# Antibody contacts on an Imm3 family protein

The surface covered by this antibody Fv is made of several helices and their neighbouring loops, with charged, polar and hydrophobic side chains mixed together. It belongs to an Imm3 family immunity protein from Paenibacillus macerans.

Target: MWYYDEMTNEVNRYYSSISSDSETKDAIAKVVLDRFKRDCRNTKSEKIVVYTTLAERLLNDSLTESIEYQNIKNTLKEFNVDEVGEQLSNDEKQKLQLRIRRVLNHLSDDTH

Starting design: VH: EVQLQQSGPELVKPGASVKVSCKASGYLFNVGKIYWVKQNHGESLEWIAYIKVGNGKTFYNQKFQGKATVTLDKSSSTAFMHLNSLTSEDSAVYYCARQQNGFVFWGQGTLVTVSA VL: QAVVTQESALTTSPGETVTLTCRSSTGSVADEALANWVQEKPDHLFSGLIGVFLDRVPGVPARFSGSLTGDKAVLTITGAQTEDEAIYFCALQFKRHVVFGGGTKLTVL

In silico complex, binder last:
């Protein structure tokens, strides 16, 4: 439970801090992923929450051309919420599924 | 902290044009969108257009195609909306709003009055 | 384009929980749009409340929360206060266009 909200908030805070810098615009996805790679220790639930949170922001800002975004998107497409078992509560699983569906349904809508 | 400062009120004659400015405090933001919104007399809100800060792409409400033109000057962190061929129906308060990191922040509004 | 529908008016009392809804004429909000909520206070003072990812805008009191339930966006005020008397708009961000709801006038008596 604490991982879901804490990870979401930390990713959002870090994304906000770097997204205003013109020199890092094309590398935002990589920079954010590198920041959280060491902190998450790669549990499936932590990884998918980081990926979902970052994808939401990148899609909304039309930063969808990086290999990192494409890898995130592909991971979200194949994600099955049952894979996280008891790492997330049922409420957190439902919220995560909704967030992922919304990311995937709005893919590239601002690039046209 | 993002703050939006809009230009002052405009009183213009029918047929004239007006250009409303929306200055973001601080230096230019690399990402985000700036929306333009009309508030009608009945207090309803209409979306006019938005411009994407990162690439300058614009999207318009079909109702405002040909009426409004939105632009961005990144060097001054200022967005602009130009309204042409004004009529009394264009008299309204116009807002800019900035979406950044999913949050939407509003300017203080610009009163445009079209009077003969 | 879609028509976005909100309750025209609601009345509540201090301490009560009130819910405001936002629907799209074209289908499920969850499947079609990013929703955000804005508060208008006298005299045309607009403040964002809930961002498009359903998080509270920094500085917004914790009694405000946004959610998606069934086919609509929902703003919940848990423990309404007299200063919450205002007009509340939802905005639905579709692909390449945005539609505002008609606004809900909330009275707190």

Every structure and every effect on binding here is computed, not measured. Numbering is sequential along each chain, with no antibody numbering scheme. Each step mutates the current lead, which is at first the starting design.

## Around target R101, D61 and D110

Step 1. With light-chain D to E at position 31, is the variant predicted to retain less affinity than the current lead?

Result: Yes, far less. The aspartate in CDR-L1 forms a salt bridge with target R101, but with glutamate the complex has no reliable placement. The charge is conserved, so the extra length may be awkward in this setting.

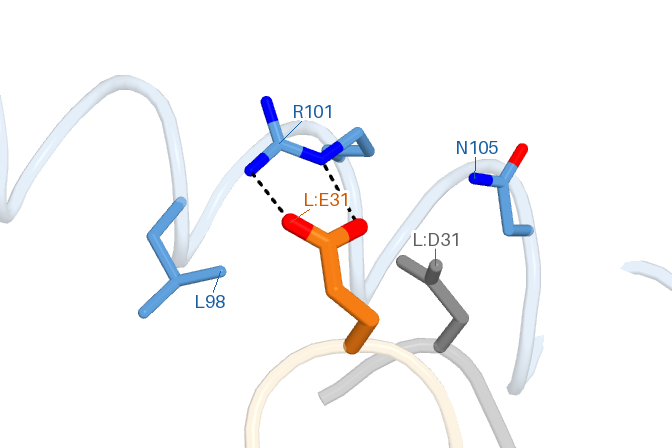
Light-chain D to E at position 31 beside target L98, R101 and N105, with the old side chain gray, the new one orange and the target's residues blue. Here and below, any dashes link polar atoms that lie close in one sampled model; a bond that most other predictions lack is treated as absent in the text.

Step 2. With heavy-chain G to N at position 32 and light-chain E to S at position 32, is the variant a stronger or weaker predicted binder?

Result: Much weaker. The glycine grazes target D61, the glutamate has no stable partner, and the variant cannot be placed with confidence. Asparagine may crowd D61, though either mutation could be responsible.

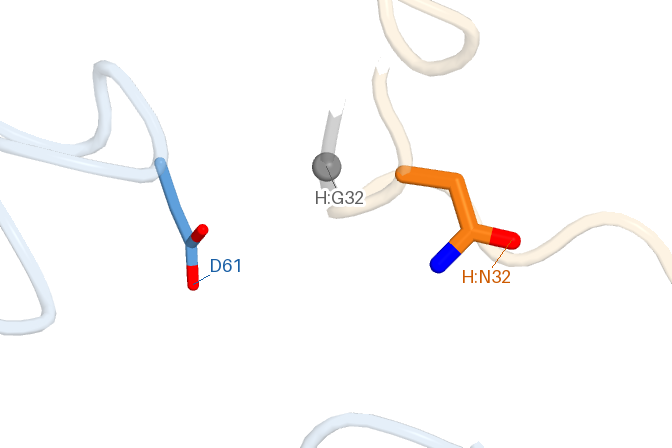
Heavy-chain G to N at position 32, with target D61.

Step 3. Is predicted binding better after light-chain A to S at position 33, A to S at position 35 and F to M at position 94?

Result: No, it is far worse. Only light-chain A33 has a steady contact beforehand, a backbone hydrogen bond to target R102. Serine could make that bond too, so the contacts do not explain why no dependable pose emerges.

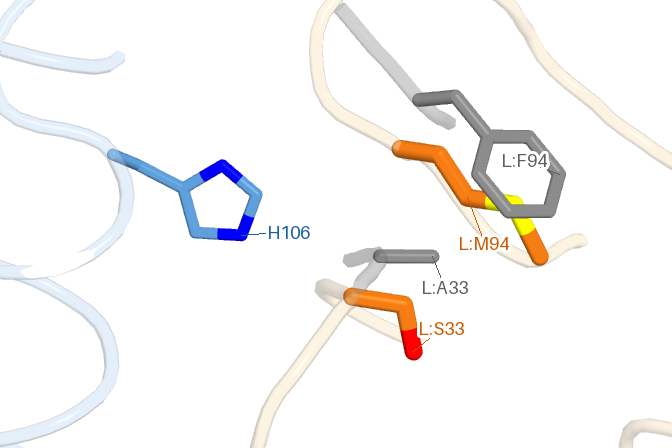
Light-chain A to S at position 33 and F to M at position 94, with target H106.

Step 4. Do heavy-chain K to M at position 33 and light-chain V to L at position 29 together compromise predicted binding?

Result: Yes, severely. The lysine pairs with target D110, the valine brushes target R102, and the variant's placement is uncertain. Uncharged methionine cannot keep the salt bridge, a plausible cost that cannot be separated from the leucine's effect.

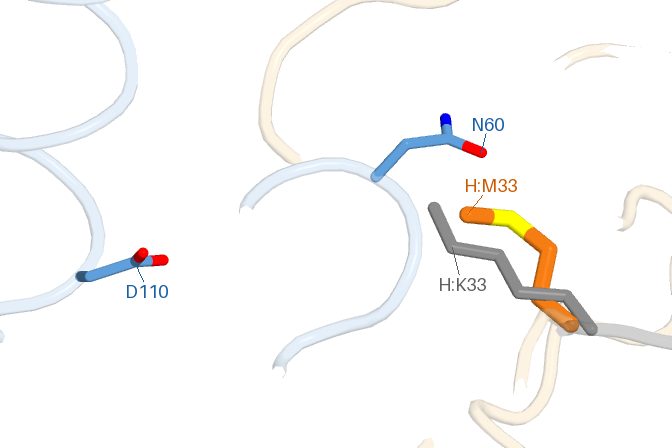
Heavy-chain K to M at position 33, with target N60 and D110.

Step 5. Are heavy-chain Y to G at position 50 and light-chain A to V at position 30 predicted to improve on the current lead?

Result: No, they are a setback. Glycine gives up the tyrosine's hydrogen bond to target D110, and heavy-chain K52 loses its salt bridge there. Valine rests on target L98, which alanine only skims, and light-chain D55 gains a hydrogen bond to target N12. These gains apparently fall short of the losses.

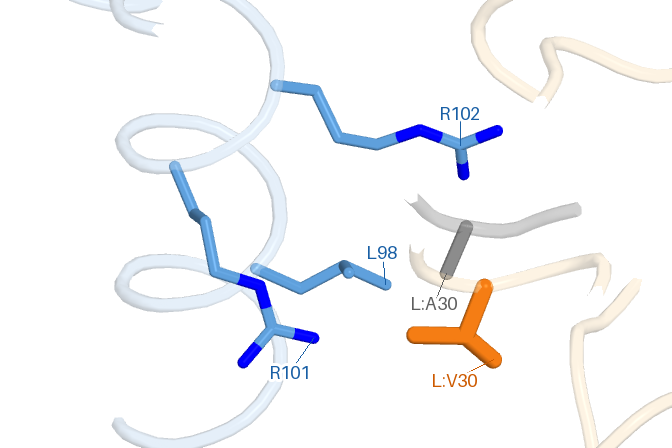
Light-chain A to V at position 30, with target L98, R101 and R102.

## CDR-H1 and the light-chain loops

Step 6. What is the call on heavy-chain V to I at position 31: keep, cut or indifferent?

Result: Keep; predicted binding improves. Valine in CDR-H1 lies against target D61, while isoleucine also reaches target S19 and L63. Its extra carbon probably fills spare room while preserving the branched shape. This variant becomes the current lead.

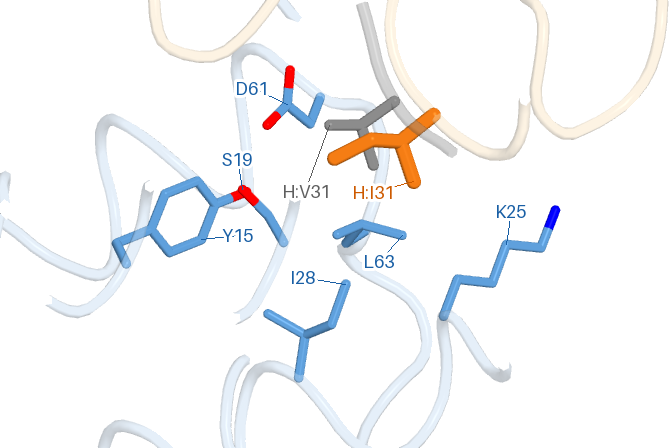
Heavy-chain V to I at position 31, among target S19, K25, D61 and L63.

Step 7. With light-chain L to Y at position 34 and R to N at position 96, is the variant expected to retain less affinity?

Result: No, it holds more, and both mutations carry forward. The pose shifts: where leucine meets target L107 and S108, tyrosine lies against L59, R102 and H106, a mixed surface that may suit a ring with a polar tip. Asparagine drops the arginine's contact with target D110.

Heavy-chain G32 and N101 gain backbone hydrogen bonds to target D61, and light-chain D31 settles on target L98. Heavy-chain K52 loses its hydrogen bond to target S62 and its hold on D110. The gain belongs to the pair of mutations.

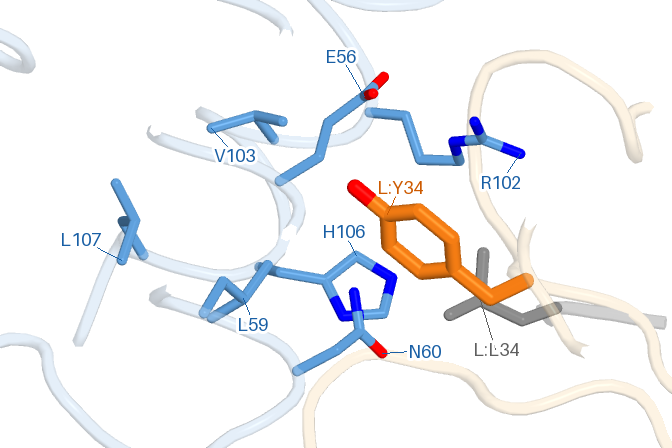
Light-chain L to Y at position 34, with target L59, R102, H106 and L107.

Step 8. Do heavy-chain Y to R at position 27 and light-chain F to Y at position 53 make a stronger or weaker predicted binder?

Result: Weaker by a wide margin. Arginine hydrogen-bonds to target S22, replacing a faint touch on S20. The new tyrosine keeps phenylalanine's packing against target E56, R57 and N60 and adds a hydrogen bond to R57. Heavy-chain Q99 loses its bond to target N60, but the contacts do not account for so large a drop.

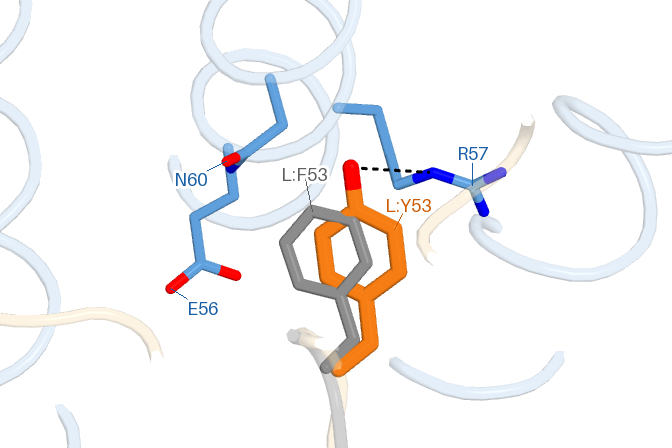
Light-chain F to Y at position 53, with target E56, R57 and N60.

Step 9. Is modelled binding better after heavy-chain L to S at position 28, heavy-chain K to E at position 52 and light-chain D to E at position 31?

Result: Better, yes, and all three join the current lead. Heavy-chain position 28 stays marginal near target S22, and position 52 still rests on target S62. Light-chain E31 keeps the aspartate's packing on target L98 and R101 and adds a salt bridge to R101.

The same mutation fares very badly in step 1. Its longer reach may suit the shifted pose, although the heavy-chain mutations could also supply the gain.

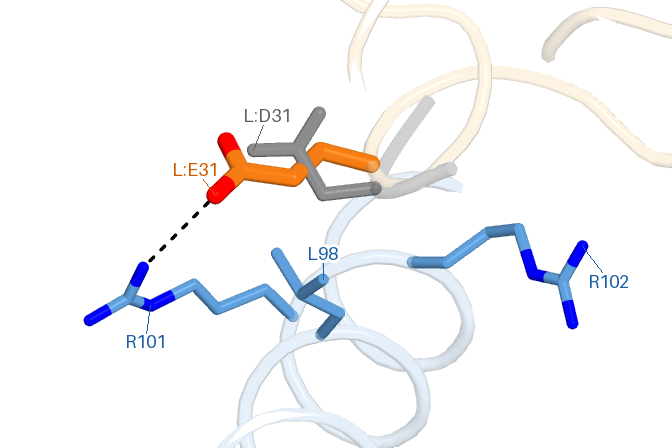
Light-chain D to E at position 31, with target L98, R101 and R102.

## The target's S22 loop and H106 region

Step 10. Do heavy-chain N to T at position 30 and Q to L at position 99 compromise predicted binding?

Result: No, it stays about level, and the current lead stands. Hydrogen bonds from asparagine to the target's S22 backbone and from glutamine to target N60 give way to light touches. The backbone of heavy-chain N101 gains a bond to target R57, which may compensate.

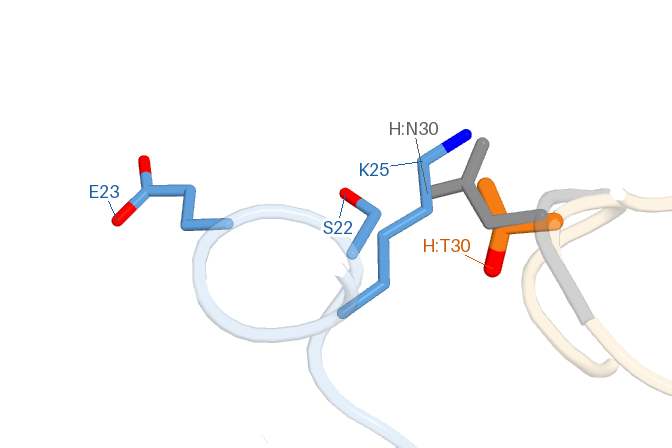
Heavy-chain N to T at position 30, with target S22, E23 and K25.

Step 11. Is light-chain E to F at position 32 predicted to be an improvement?

Result: No, it is worse. The backbone hydrogen bond to target H106 survives, the ring adds packing on target N105, and light-chain D55 gains a salt bridge to target R57. These contacts do not explain the decline, though a hydrophobic ring may be poorly suited to this polar spot.

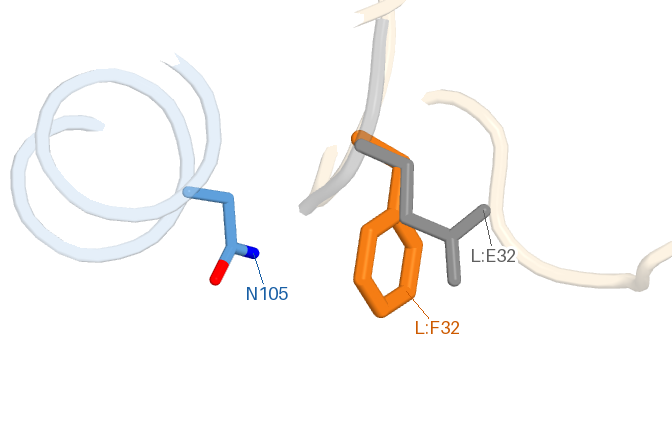
Light-chain E to F at position 32, with target N105.

Step 12. Keep, cut or indifferent: heavy-chain G to D at position 32, with light-chain F to W at position 94 and N to R at position 96?

Result: Cut; predicted binding falls sharply. Aspartate loses the glycine's backbone bond with target D61, perhaps through crowding or charge repulsion. Heavy-chain I31 also leaves D61, while light-chain A33 loses its bond to target R102 and light-chain Y34 leaves target L59.

Light-chain position 94 goes from grazing target H106 to a backbone bond with it, and position 96 loses its faint touch on target D110. New backbone bonds elsewhere do not rescue the combination.

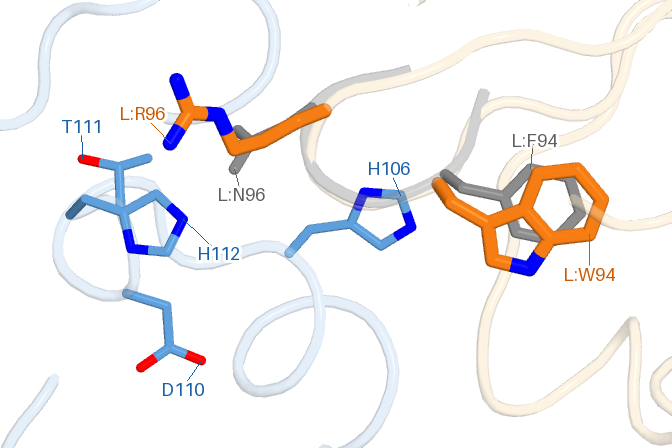
Light-chain N to R at position 96 and F to W at position 94, with target H106 and D110.

Step 13. With heavy-chain I to M at position 31 and light-chain E to N at position 31, is the variant predicted to retain less affinity?

Result: Yes, it retains less. Methionine keeps target K25, D61 and L63 but trades S19 for I28. Neutral asparagine loses the salt bridge to target R101 and only skims that area. Either change may outweigh the backbone bonds gained by heavy-chain N30 and N101.

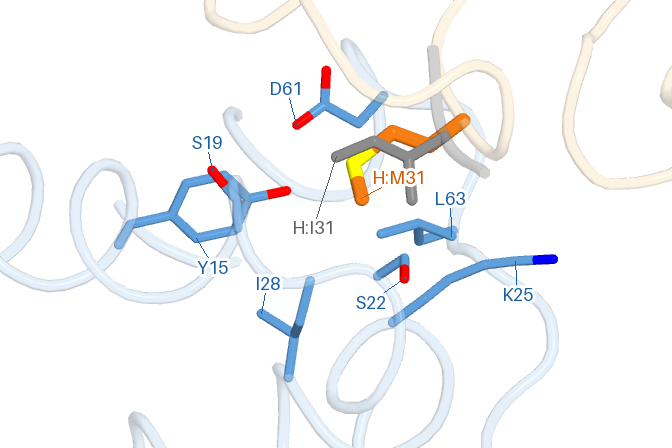
Heavy-chain I to M at position 31, among target S19, K25, I28, D61 and L63.

## The surface around target N60, and its rim

Step 14. With light-chain A to K at position 30, E to D at position 31 and Y to F at position 34, is the variant a stronger or weaker predicted binder?

Result: Far weaker. Lysine packs against target L98, which alanine only brushes. Aspartate keeps the salt bridge to target R101 but loses glutamate's packing on L98 and R101. Phenylalanine keeps the tyrosine's contacts except target N60. Shorter reach, the missing hydroxyl or a positive charge near the target's arginines could each contribute, despite new contacts elsewhere.

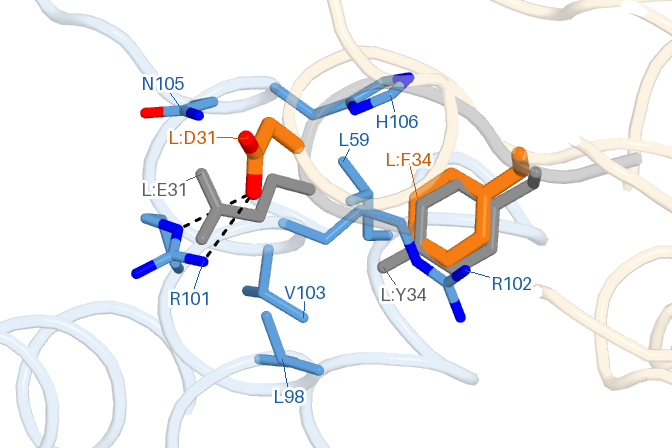
Light-chain Y to F at position 34 and E to D at position 31, with target L59, L98, R101, R102 and H106.

Step 15. Is predicted binding better after heavy-chain Q to L at position 99 alone?

Result: Not better; it is about unchanged, and glutamine stays. In CDR-H3, leucine replaces the hydrogen bond to target N60 with packing, and heavy-chain N101 again bonds to target R57. The glutamine's bond therefore looks dispensable.

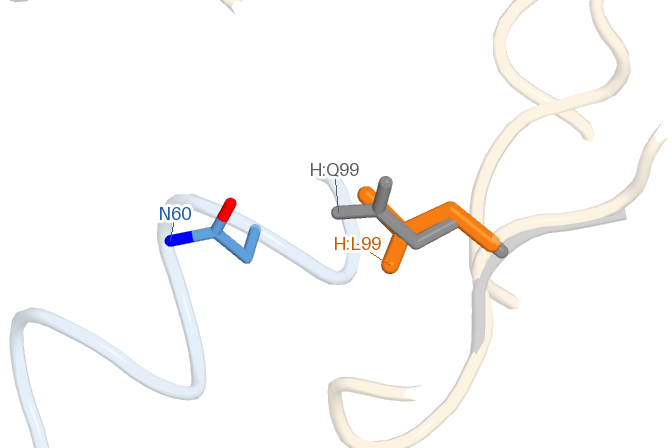
Heavy-chain Q to L at position 99, with target N60.

Step 16. Does light-chain Y to K at position 34 compromise expected binding?

Result: Yes, heavily. Tyrosine packs against target L59, N60, R102 and H106, whereas lysine only grazes N60 and R102. Backbone bonds from heavy-chain G32 and N101 to target D61, and from light-chain E32 to target H106, also vanish, while new ones form to target S16 and R102. The tyrosine probably steadies both chains on the target.

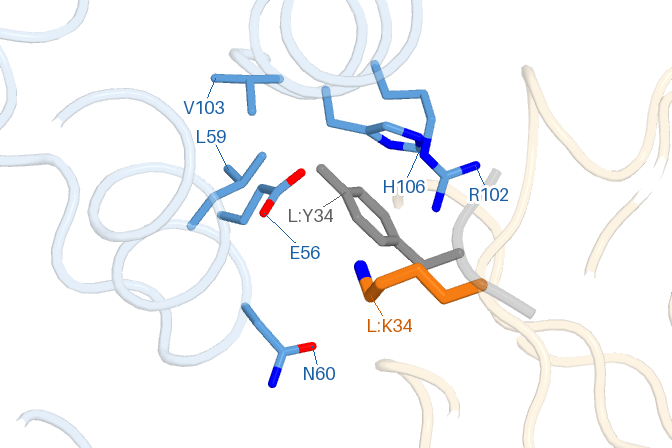
Light-chain Y to K at position 34, with target L59, N60, R102 and H106.

Step 17. Is heavy-chain S to F at position 28 predicted to improve on the current lead?

Result: No, the two are roughly equal, and serine stays. Serine hardly reaches target S22, while phenylalanine spreads over S20, D21, S22 and E23. Covering this polar rim apparently earns little.

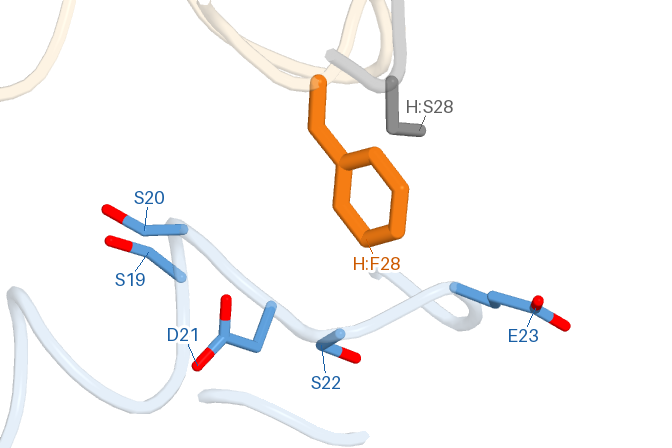
Heavy-chain S to F at position 28, along target S19 to E23.

Step 18. What is the call on heavy-chain N to G at position 101, with light-chain E to Y at position 32 and Y to L at position 34?

Result: Cut; predicted binding is far worse. Glycine loses the asparagine's hydrogen bonds to target S19 and D61, the new tyrosine loses the backbone bond to target H106, and leucine only brushes target N60 and R102. Heavy-chain Y27 and S28 gain contacts around target S20, but heavy-chain G32, heavy-chain E52 and light-chain E31 lose contacts. The damage echoes step 16, though no single mutation can be blamed.

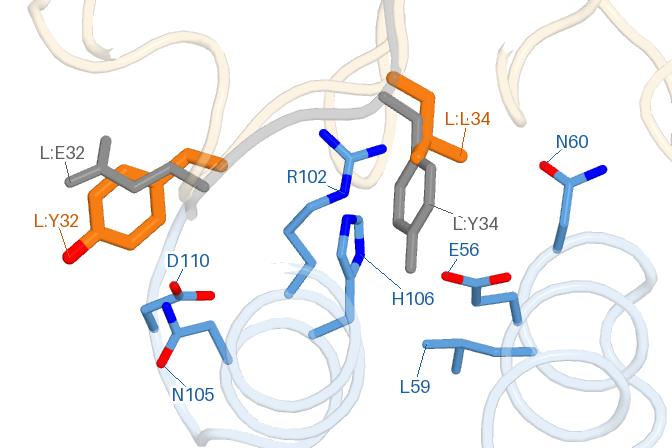
Light-chain Y to L at position 34 and E to Y at position 32, with target N60, R102, N105 and H106.

## The whole interface

The best design is the lead from step 9, which also carries the mutations of steps 6 and 7. Its modelled interface is confident, and it is predicted to bind far better than the starting design.

Final design: VH: EVQLQQSGPELVKPGASVKVSCKASGYSFNIGKIYWVKQNHGESLEWIAYIEVGNGKTFYNQKFQGKATVTLDKSSSTAFMHLNSLTSEDSAVYYCARQQNGFVFWGQGTLVTVSA VL: QAVVTQESALTTSPGETVTLTCRSSTGSVAEEAYANWVQEKPDHLFSGLIGVFLDRVPGVPARFSGSLTGDKAVLTITGAQTEDEAIYFCALQFKNHVVFGGGTKLTVL

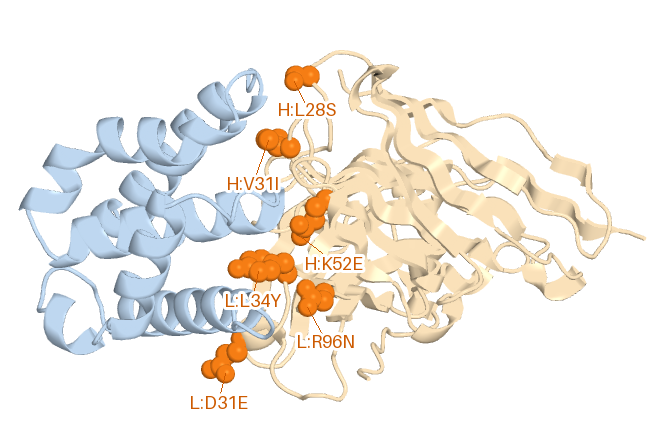
The final complex, with the target pale blue, the binder pale orange and side chains that differ from the start as orange spheres.

The predictions favor tyrosine at light-chain position 34, against target L59, N60, R102 and H106, and branched, hydrophobic isoleucine at heavy-chain position 31, among target S19, K25, D61 and L63. Both have support from single mutations.

Combined mutations suggest keeping heavy-chain G32 and N101 for backbone bonds to target D61 and, in this pose, light-chain E31 for its reach to target R101. Light-chain E32 and A33 hold target H106 and R102 through their backbones, and light-chain F53 covers target E56, R57 and N60. Salt bridges from heavy-chain K57 to target E65 and from light-chain K95 to target D110 are present but untested.

Heavy-chain positions 28 and 99 tolerate the substitutions tried. The predictions argue against lysine at light-chain position 34, an aromatic ring at light-chain position 32 and, more tentatively, any side chain at heavy-chain position 32. They favor a close fit around target D61 and H106 over extra contacts along the polar rim.